Researcher: The target is an ArsR family transcriptional regulator from Faecalicoccus: MSKVDNSLQEACKKRIEDLRKDFLSLRTVFLALGDETRQLILLTLLEQEPKELRVNELAQHTYLSRPDVSHHLQILKNAGLLELRKEGTKNYYSIKKETMIFYQMKEMFSKIECTIRDKQNQDQ

The starting nanobody, numbered sequentially along its chain, is: QVQLVESGGGLVQAGGSLRLSCAASGFTLGIQQVWWYRQAPGKEREWVAAIHMETDATWYADSVKGRFTISRDNAKNTVYLQMNSLKPEDTAVYYCNVYAQDDDGDYDFYWGQGTQVTVSA

Predicted starting complex, target first:
């Protein structure tokens, strides 16, 4: 059994380059998700689907001030994770409908897992 | 003013090809990501493909992998969706969706009006 196959080497090299692009493309998303308050906000919005929430409702769930919650919501929105609907002075937040971002993350994690498994099978 | 114009839709027989275009104008800063979505009559809108404009990373829905290719032309500020081996189930209105910075400096999503693709048996 060959330790190295040229077609397998080429496939692995392409997968690593795709992963490099994935990490760069999703950096803002990972930074937005890498905060425990923003994780709680996202979970709250998921639980309330399809209901949209205002800042004061989210402040109640997170036990944070309204300005702190609003700051975190802006970070999540700028990462492309949330939708904002305005009615006069009222702002309603929800998870972006049919976002590709979580699919993009899933595909990246699948490539990582597959790469690790392939290298373990090569005993190298 | 931000504007997205899709074009290239039409009627084609199964097994045929079409190339859709999404031309973007009016953005203050560069477009970060471009998505293609489609919506068939009576169904929910679904994503099809995406490209990140800084990294050229691409993503495809499982239903179109190997048949559709998303690409861009830097000189024309245009993103393309090359659709090969078309099937009747690809019949839908196709929309481009852009994640870009608005005049106030905030990133937001912008949608085009859509272009009809009809694939006959």
């Amino acid at each position: 059994m060959s330790k190295v196959d040229n077609s397998l080497q080429e496939a692995c090299k392409k997968r690593i380059e795709d992963l490099r692009k994935d990490f760069l493309s999703l950096r803002t998303v990972f930074l937005a998700l890498g905060d425990e308050t923003r994780q709680l906000i996202l979970l709250t919005l998921l639980e309330q689907e399809p209901k949209e929430l205002r800042v004061n409702e989210l402040a109640q769930h997170t036990y944070l001030s309204r300005p702190d919650v609003s700051h975190h919501l802006q970070i999540l929105k700028n990462a492309g994770l949330l939708e904002l609907r305005k009615e006069g002075t009222k702002n309603y937040y929800s998870i972006k409908k049919e976002t590709m971002i979580f699919y993009q993350m899933k595909e990246m994690f699948s490539k990582i897992e597959c790469t690790i498994r392939d290298k373990q099978n090569q005993d190298q | 003013q931000v504007q997205l114009v899709e074009s290239g839709g039409g009627l084609v027989q199964a097994g045929g090809s079409l190339r859709l275009s999404c031309a973007a104008s009016g953005f203050t800063l560069g477009i970060q990501q471009v998505w293609w979505y489609r919506q068939a009559p009576g169904k929910e809108r679904e994503w099809v493909a995406a490209i990140h404009m800084e990294t050229d990373a691409t993503w495809y829905a499982d239903s179109v992998k190997g048949r559709f290719t998303i690409s861009r032309d830097n000189a024309k500020n245009t993103v393309y969706l090359q659709m090969n081996s078309l099937k009747p189930e690809d019949t839908a209105v196709y929309y481009c969706n852009v994640y870009a910075q608005d005049d106030d400096g905030d990133y937001d999503f912008y949608w085009g009006q859509g272009t009809q693709v009809t694939v006959s048996a």

Modeller: All structures and outcomes here are computed, and none has been confirmed by experiment.

Researcher: Would T55S make the binder better?

Modeller: Probably not; it looks worse. The binder's Thr55, in CDR2, rests against the target's helical Leu24 and Ser25 and hydrogen-bonds to Ser25. Serine keeps the hydroxyl but lacks the methyl, which may loosen the fit in this design. The variant has no reliable pose to confirm that.

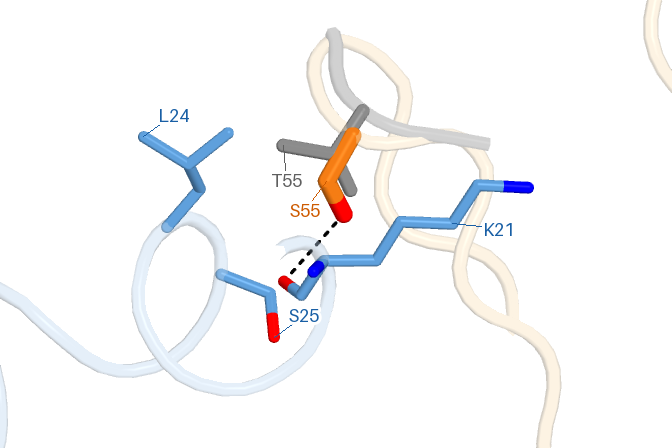
T55S beside target Lys21, Leu24 and Ser25, with the old side chain gray, the new one orange and the target blue. Here and below, any dashes link polar atoms that lie close in one sampled model; only those that persist from model to model count as bonds in the text.

Researcher: Does H52N+A57V+Y99Q+F109H make it a weaker binder?

Modeller: Yes, much weaker by prediction. In the baseline, CDR2's His52 and Ala57 lie against target Ser25 and Lys21. In CDR3, Tyr99 bonds to the backbone of target Asn78 and touches Gly80, while Phe109 contacts target Gly80 and Lys96. With all four changed and no dependable pose, I can't blame any one.

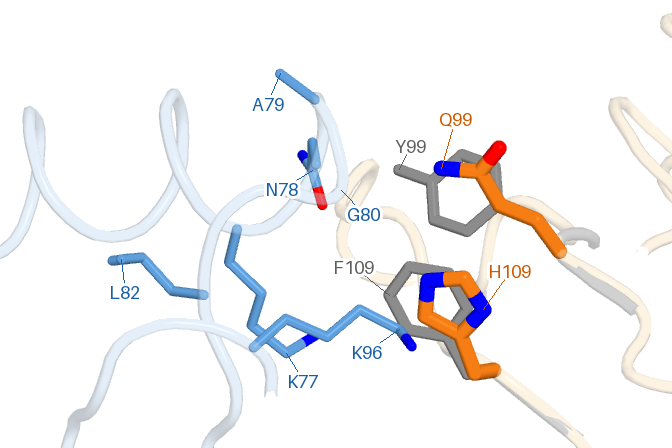
Y99Q and F109H overlaid on the baseline pose, near target Asn78, Gly80 and Lys96.

Researcher: What does A57E do to the strength of the complex?

Modeller: It is predicted to weaken it greatly. The binder's Ala57 sits against target Lys21, so glutamate might seem a natural partner, but no convincing pose emerges. Perhaps the spot only has room for a small residue, or the target's nearby Asp18 and Asp22 repel the charge.

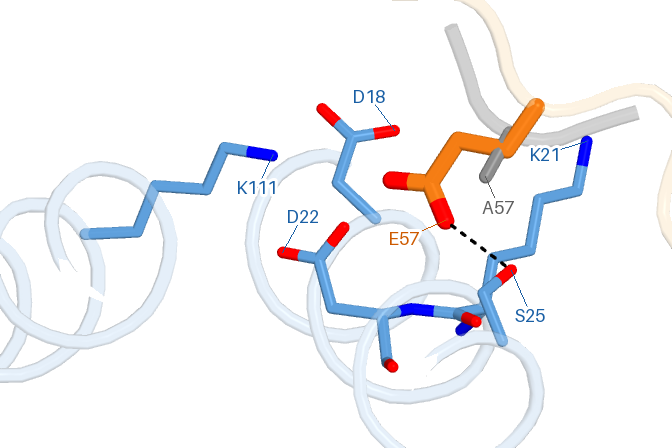
A57E with target Asp18, Lys21, Asp22 and Ser25.

Researcher: Would H52N+T58I+Y99L+D108G improve the binder?

Modeller: Probably not; it looks far worse. This replaces the binder's His52 and Tyr99 again, along with Thr58, which has no stable contact, and Asp108, which grazes target Lys77. Glycine could make CDR3 floppier, but the pose is uncertain and the four effects can't be separated.

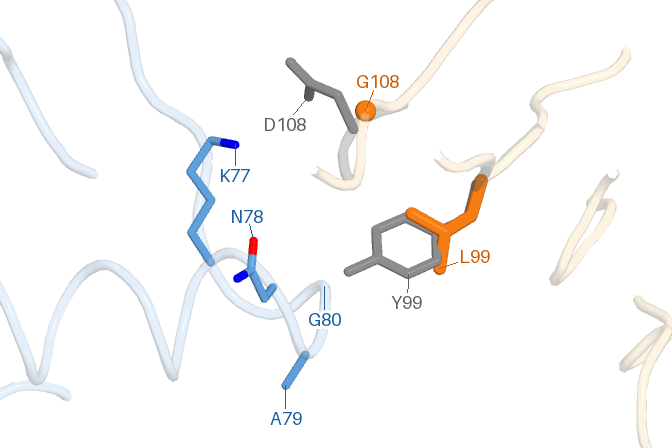
Y99L and D108G overlaid on the baseline pose, near target Lys77, Asn78 and Gly80.

Researcher: Might A50Y+Y99F+Y107F+F109T weaken binding?

Modeller: Yes, the predicted loss is large. The binder's Ala50 nestles against target Met100, where tyrosine may be too bulky. Both tyrosines lose their hydroxyls, although Tyr107 bonds to target Lys77 through its backbone, and position 109 loses its ring. Without a trustworthy pose, the cause stays open.

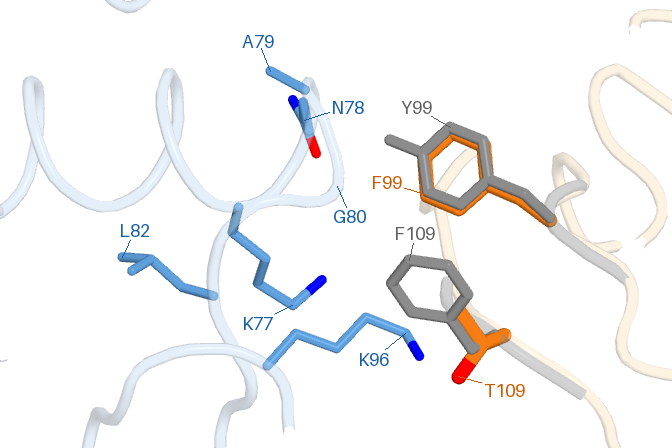
Y99F and F109T overlaid on the baseline pose, near target Asn78, Gly80 and Lys96.

Researcher: What does A50L+T55L+A57S+F109L do to the complex?

Modeller: It is expected to weaken it sharply. Leucine adds bulk beside target Met100, removes the hydroxyl facing target Ser25 and replaces the ring on target Gly80 and Lys96. Serine adds polarity beside target Lys21. Any of these could matter, and the variant finds no clear placement.

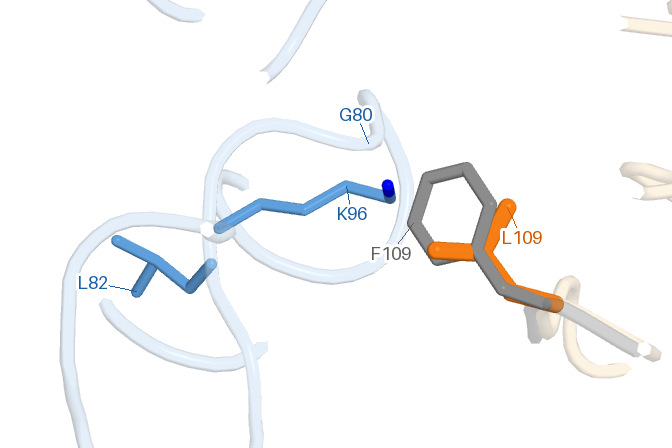
F109L overlaid on the baseline pose, with target Gly80, Leu82 and Lys96.

Researcher: Would G105T make the binder better?

Modeller: Probably not; it looks about the same. The binder's Gly105, in CDR3, has no lasting contact, and threonine only brushes target Asn78, apparently too lightly to matter.

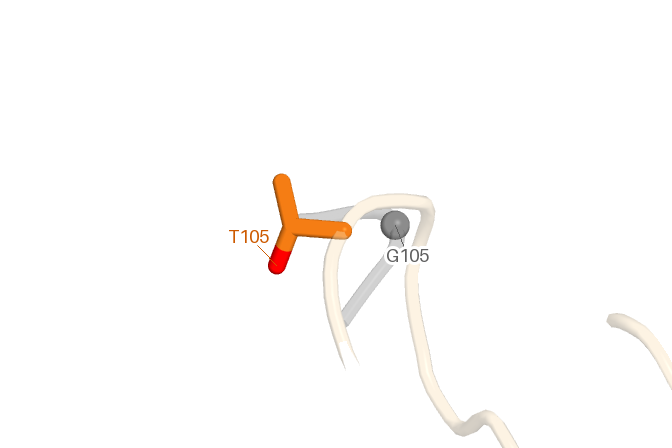
G105T, with no target residue close enough to be drawn.

Researcher: I was wondering whether Y99L alone makes this a weaker binder.

Modeller: Not weaker; much stronger, the prediction says. Leucine gives up tyrosine's hydrogen bond to the backbone of target Asn78 but still lies on Gly80. Elsewhere, binder Tyr37 gains packing against target Glu98, binder Lys65 bonds to target Tyr103, and binder Asn97 bonds to target Lys96. A compact hydrophobic side chain may let the whole face settle better. The earlier loss with Y99L therefore seems to have depended on its companion mutations. This becomes the baseline.

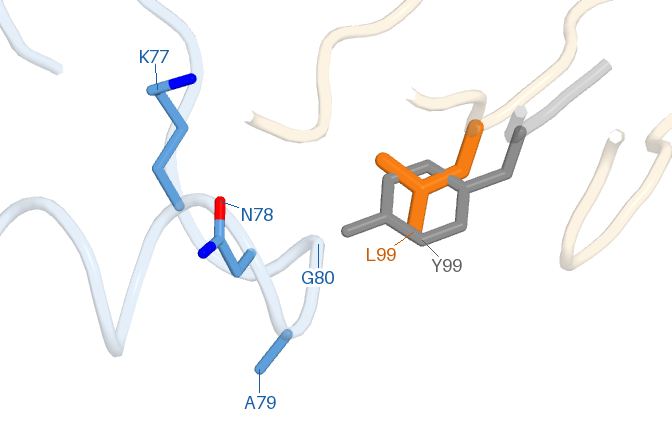
Y99L with target Lys77, Asn78, Ala79 and Gly80.

Researcher: What does Q33Y do to the strength of the complex?

Modeller: It weakens it severely in the prediction. In this baseline, CDR1's Gln33 hydrogen-bonds to target Gln104. A rigid ring probably can't reproduce the flexible amide's geometry and may crowd the site, though the variant's pose is too uncertain to tell.

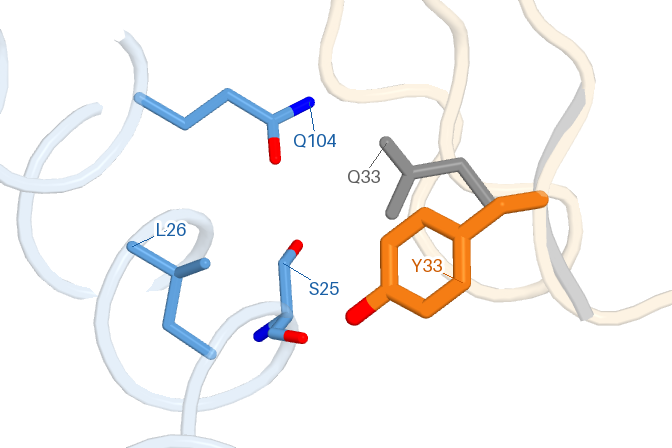
Q33Y overlaid on the baseline pose, with target Ser25, Leu26 and Gln104.

Researcher: Would F109W make the binder better?

Modeller: Probably, yes. Tryptophan keeps phenylalanine's packing against target Gly80 and Lys96 and adds a hydrogen bond to the Gly80 backbone. Its ring NH is a donor that phenylalanine lacks, which would suit an exposed loop carbonyl. The binder's Trp35 also gains contact with target Lys96, Thr99 and Ile101. This is the new baseline.

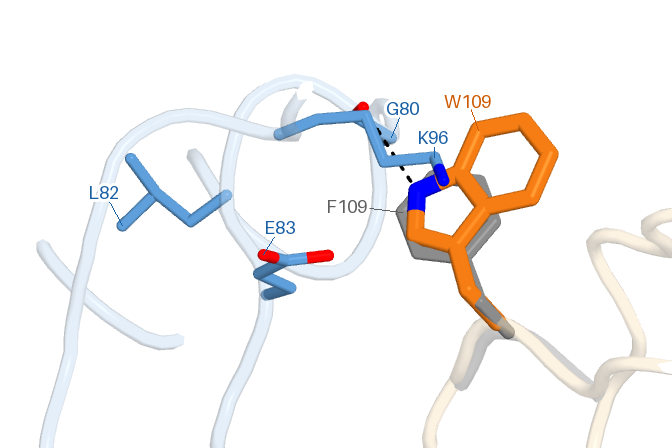
F109W with target Gly80, Leu82, Glu83 and Lys96.

Researcher: Does T28I+T55S+G105T+D108N make it a weaker binder?

Modeller: Not weaker; predicted to be stronger, in fact. The binder's Ser55 keeps the bond to target Ser25, and its packing shifts from Leu24 and Ser25 to Lys21 and Leu24. Binder Thr105 now makes backbone hydrogen bonds to target Gln74 and Asn78. Binder Asn108 hydrogen-bonds to target Lys77 in place of aspartate's salt bridge, while binder Asp106 gains a salt bridge to that lysine. Position 28, in CDR1, has no steady contact either way.

The binder's Glu54 and Trp111 also pick up target Leu24 and Glu98, respectively, and its Lys65 loses the bond to target Tyr103. No single mutation can take the credit. T55S hurt and G105T did little when each was alone in the starting design, so context appears to matter. All four carry forward.

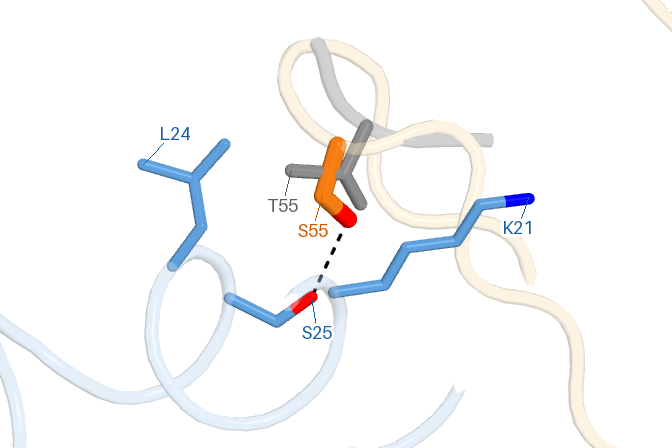
T55S with target Lys21, Leu24 and Ser25.

Researcher: What does D104E do to the complex?

Modeller: Nothing notable is predicted. Neither acid at this CDR3 position holds a contact with the target, so the extra length presumably goes unused. The baseline stays.

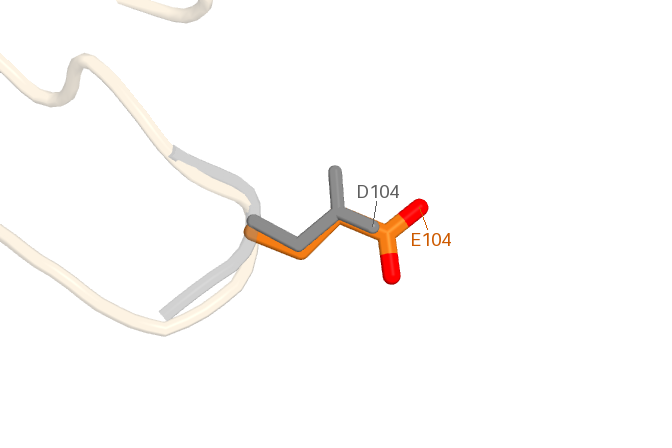
D104E, with no target residue near enough to show.

Researcher: Would H52N+S55T+T105D+W109H improve the binder?

Modeller: Probably not; it looks far worse, although the new residues keep much the same contacts. The binder's Asn52 and Thr55 still bond to target Ser25, its Asp105 to target Gln74 and Asn78, and its His109 to the target's Gly80 backbone. However, binder Trp35 loses its packing on target Lys96, Thr99 and Met100, while gaining a bond to Gln104. That lost packing may outweigh the preserved hydrogen bonds, but I can't trace it to one mutation.

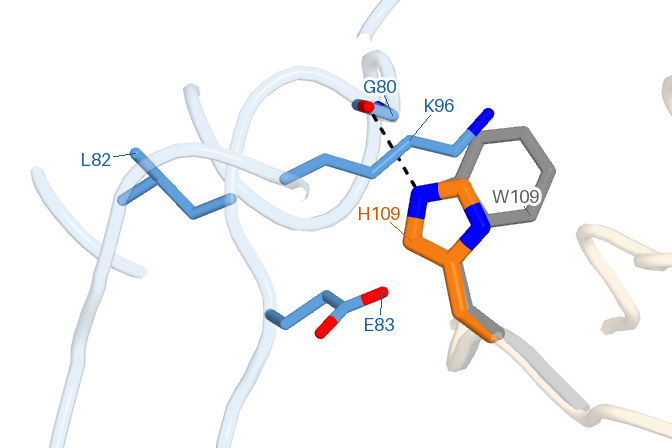
W109H with target Gly80, Leu82, Glu83 and Lys96.

Researcher: Might Q32N weaken binding?

Modeller: Not weaker, just about equivalent in the prediction. CDR1's Gln32 only skims target Asn78 and Ala79, and the shorter asparagine has no regular contact. That touch evidently contributes little, and the baseline keeps glutamine.

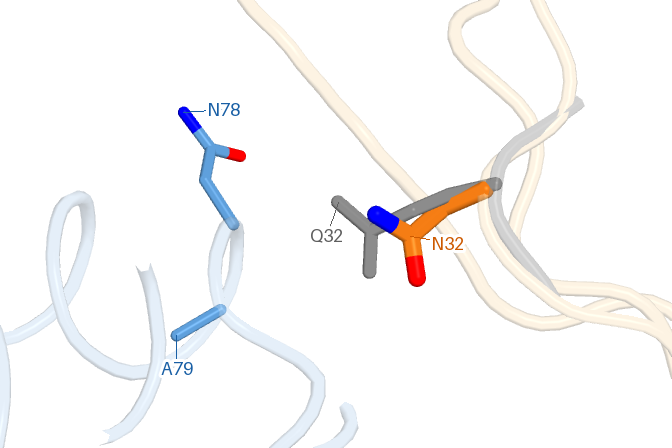
Q32N with target Asn78 and Ala79.

Researcher: What does W109V do to the strength of the complex?

Modeller: It is predicted to weaken it greatly. Valine still touches target Glu83 and Lys96, as tryptophan does, but loses both the packing and the hydrogen bond at Gly80. Binder Trp35 also loses target Thr99 and Ile101, and binder Trp59 loses target Tyr103. The large ring seems to support contacts well beyond its own.

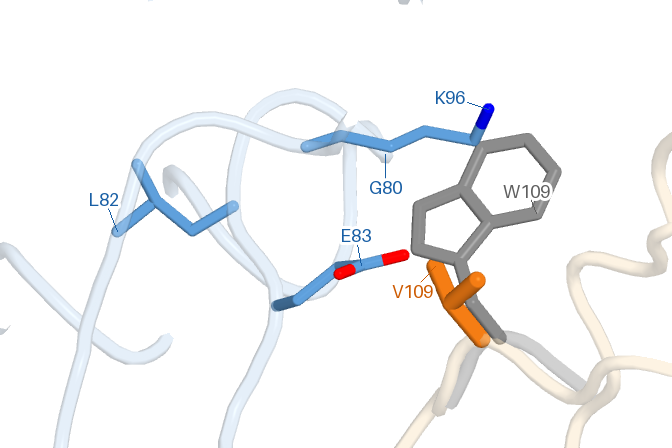
W109V with target Gly80, Leu82, Glu83 and Lys96.

Researcher: Which design is best overall?

Modeller: The one carrying T28I+T55S+Y99L+G105T+D108N+F109W, which is predicted to be far better than the start and has a confidently modelled interface: QVQLVESGGGLVQAGGSLRLSCAASGFILGIQQVWWYRQAPGKEREWVAAIHMESDATWYADSVKGRFTISRDNAKNTVYLQMNSLKPEDTAVYYCNVLAQDDDTDYNWYWGQGTQVTVSA

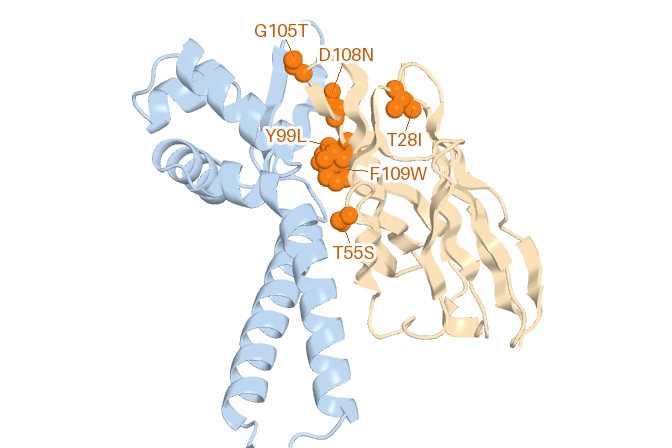
The final complex, with the target pale blue, the binder pale orange and the side chains that differ from the start as orange spheres.

Researcher: What does this target want from a binder?

Modeller: Against the target's Gly80 loop, the predictions favor leucine at binder position 99 and tryptophan, a broad ring with a hydrogen-bond donor, at 109. The target's stretch from Lys96 to Gln104 is covered by the binder's aromatic Trp35, Tyr37, Trp47 and Trp59, with small Ala50 against target Met100 and the amide of Gln33 bonding to target Gln104.

Along the target's helix at Lys21 to Ser25, the favored design has His52, a small hydroxyl residue at 55 and alanine at 57. At target Gln74, Lys77 and Asn78, it uses CDR3 backbone hydrogen bonds and the polar side chains of Asp106 and Asn108.

The predictions argue against tyrosine at binder position 33, glutamate at 57 and valine at 109. Asparagine at 52 and larger residues at 50 are suspect too, though they appear only alongside other mutations. Conservative changes at binder positions 32 and 104, away from the main contacts, are expected to do little.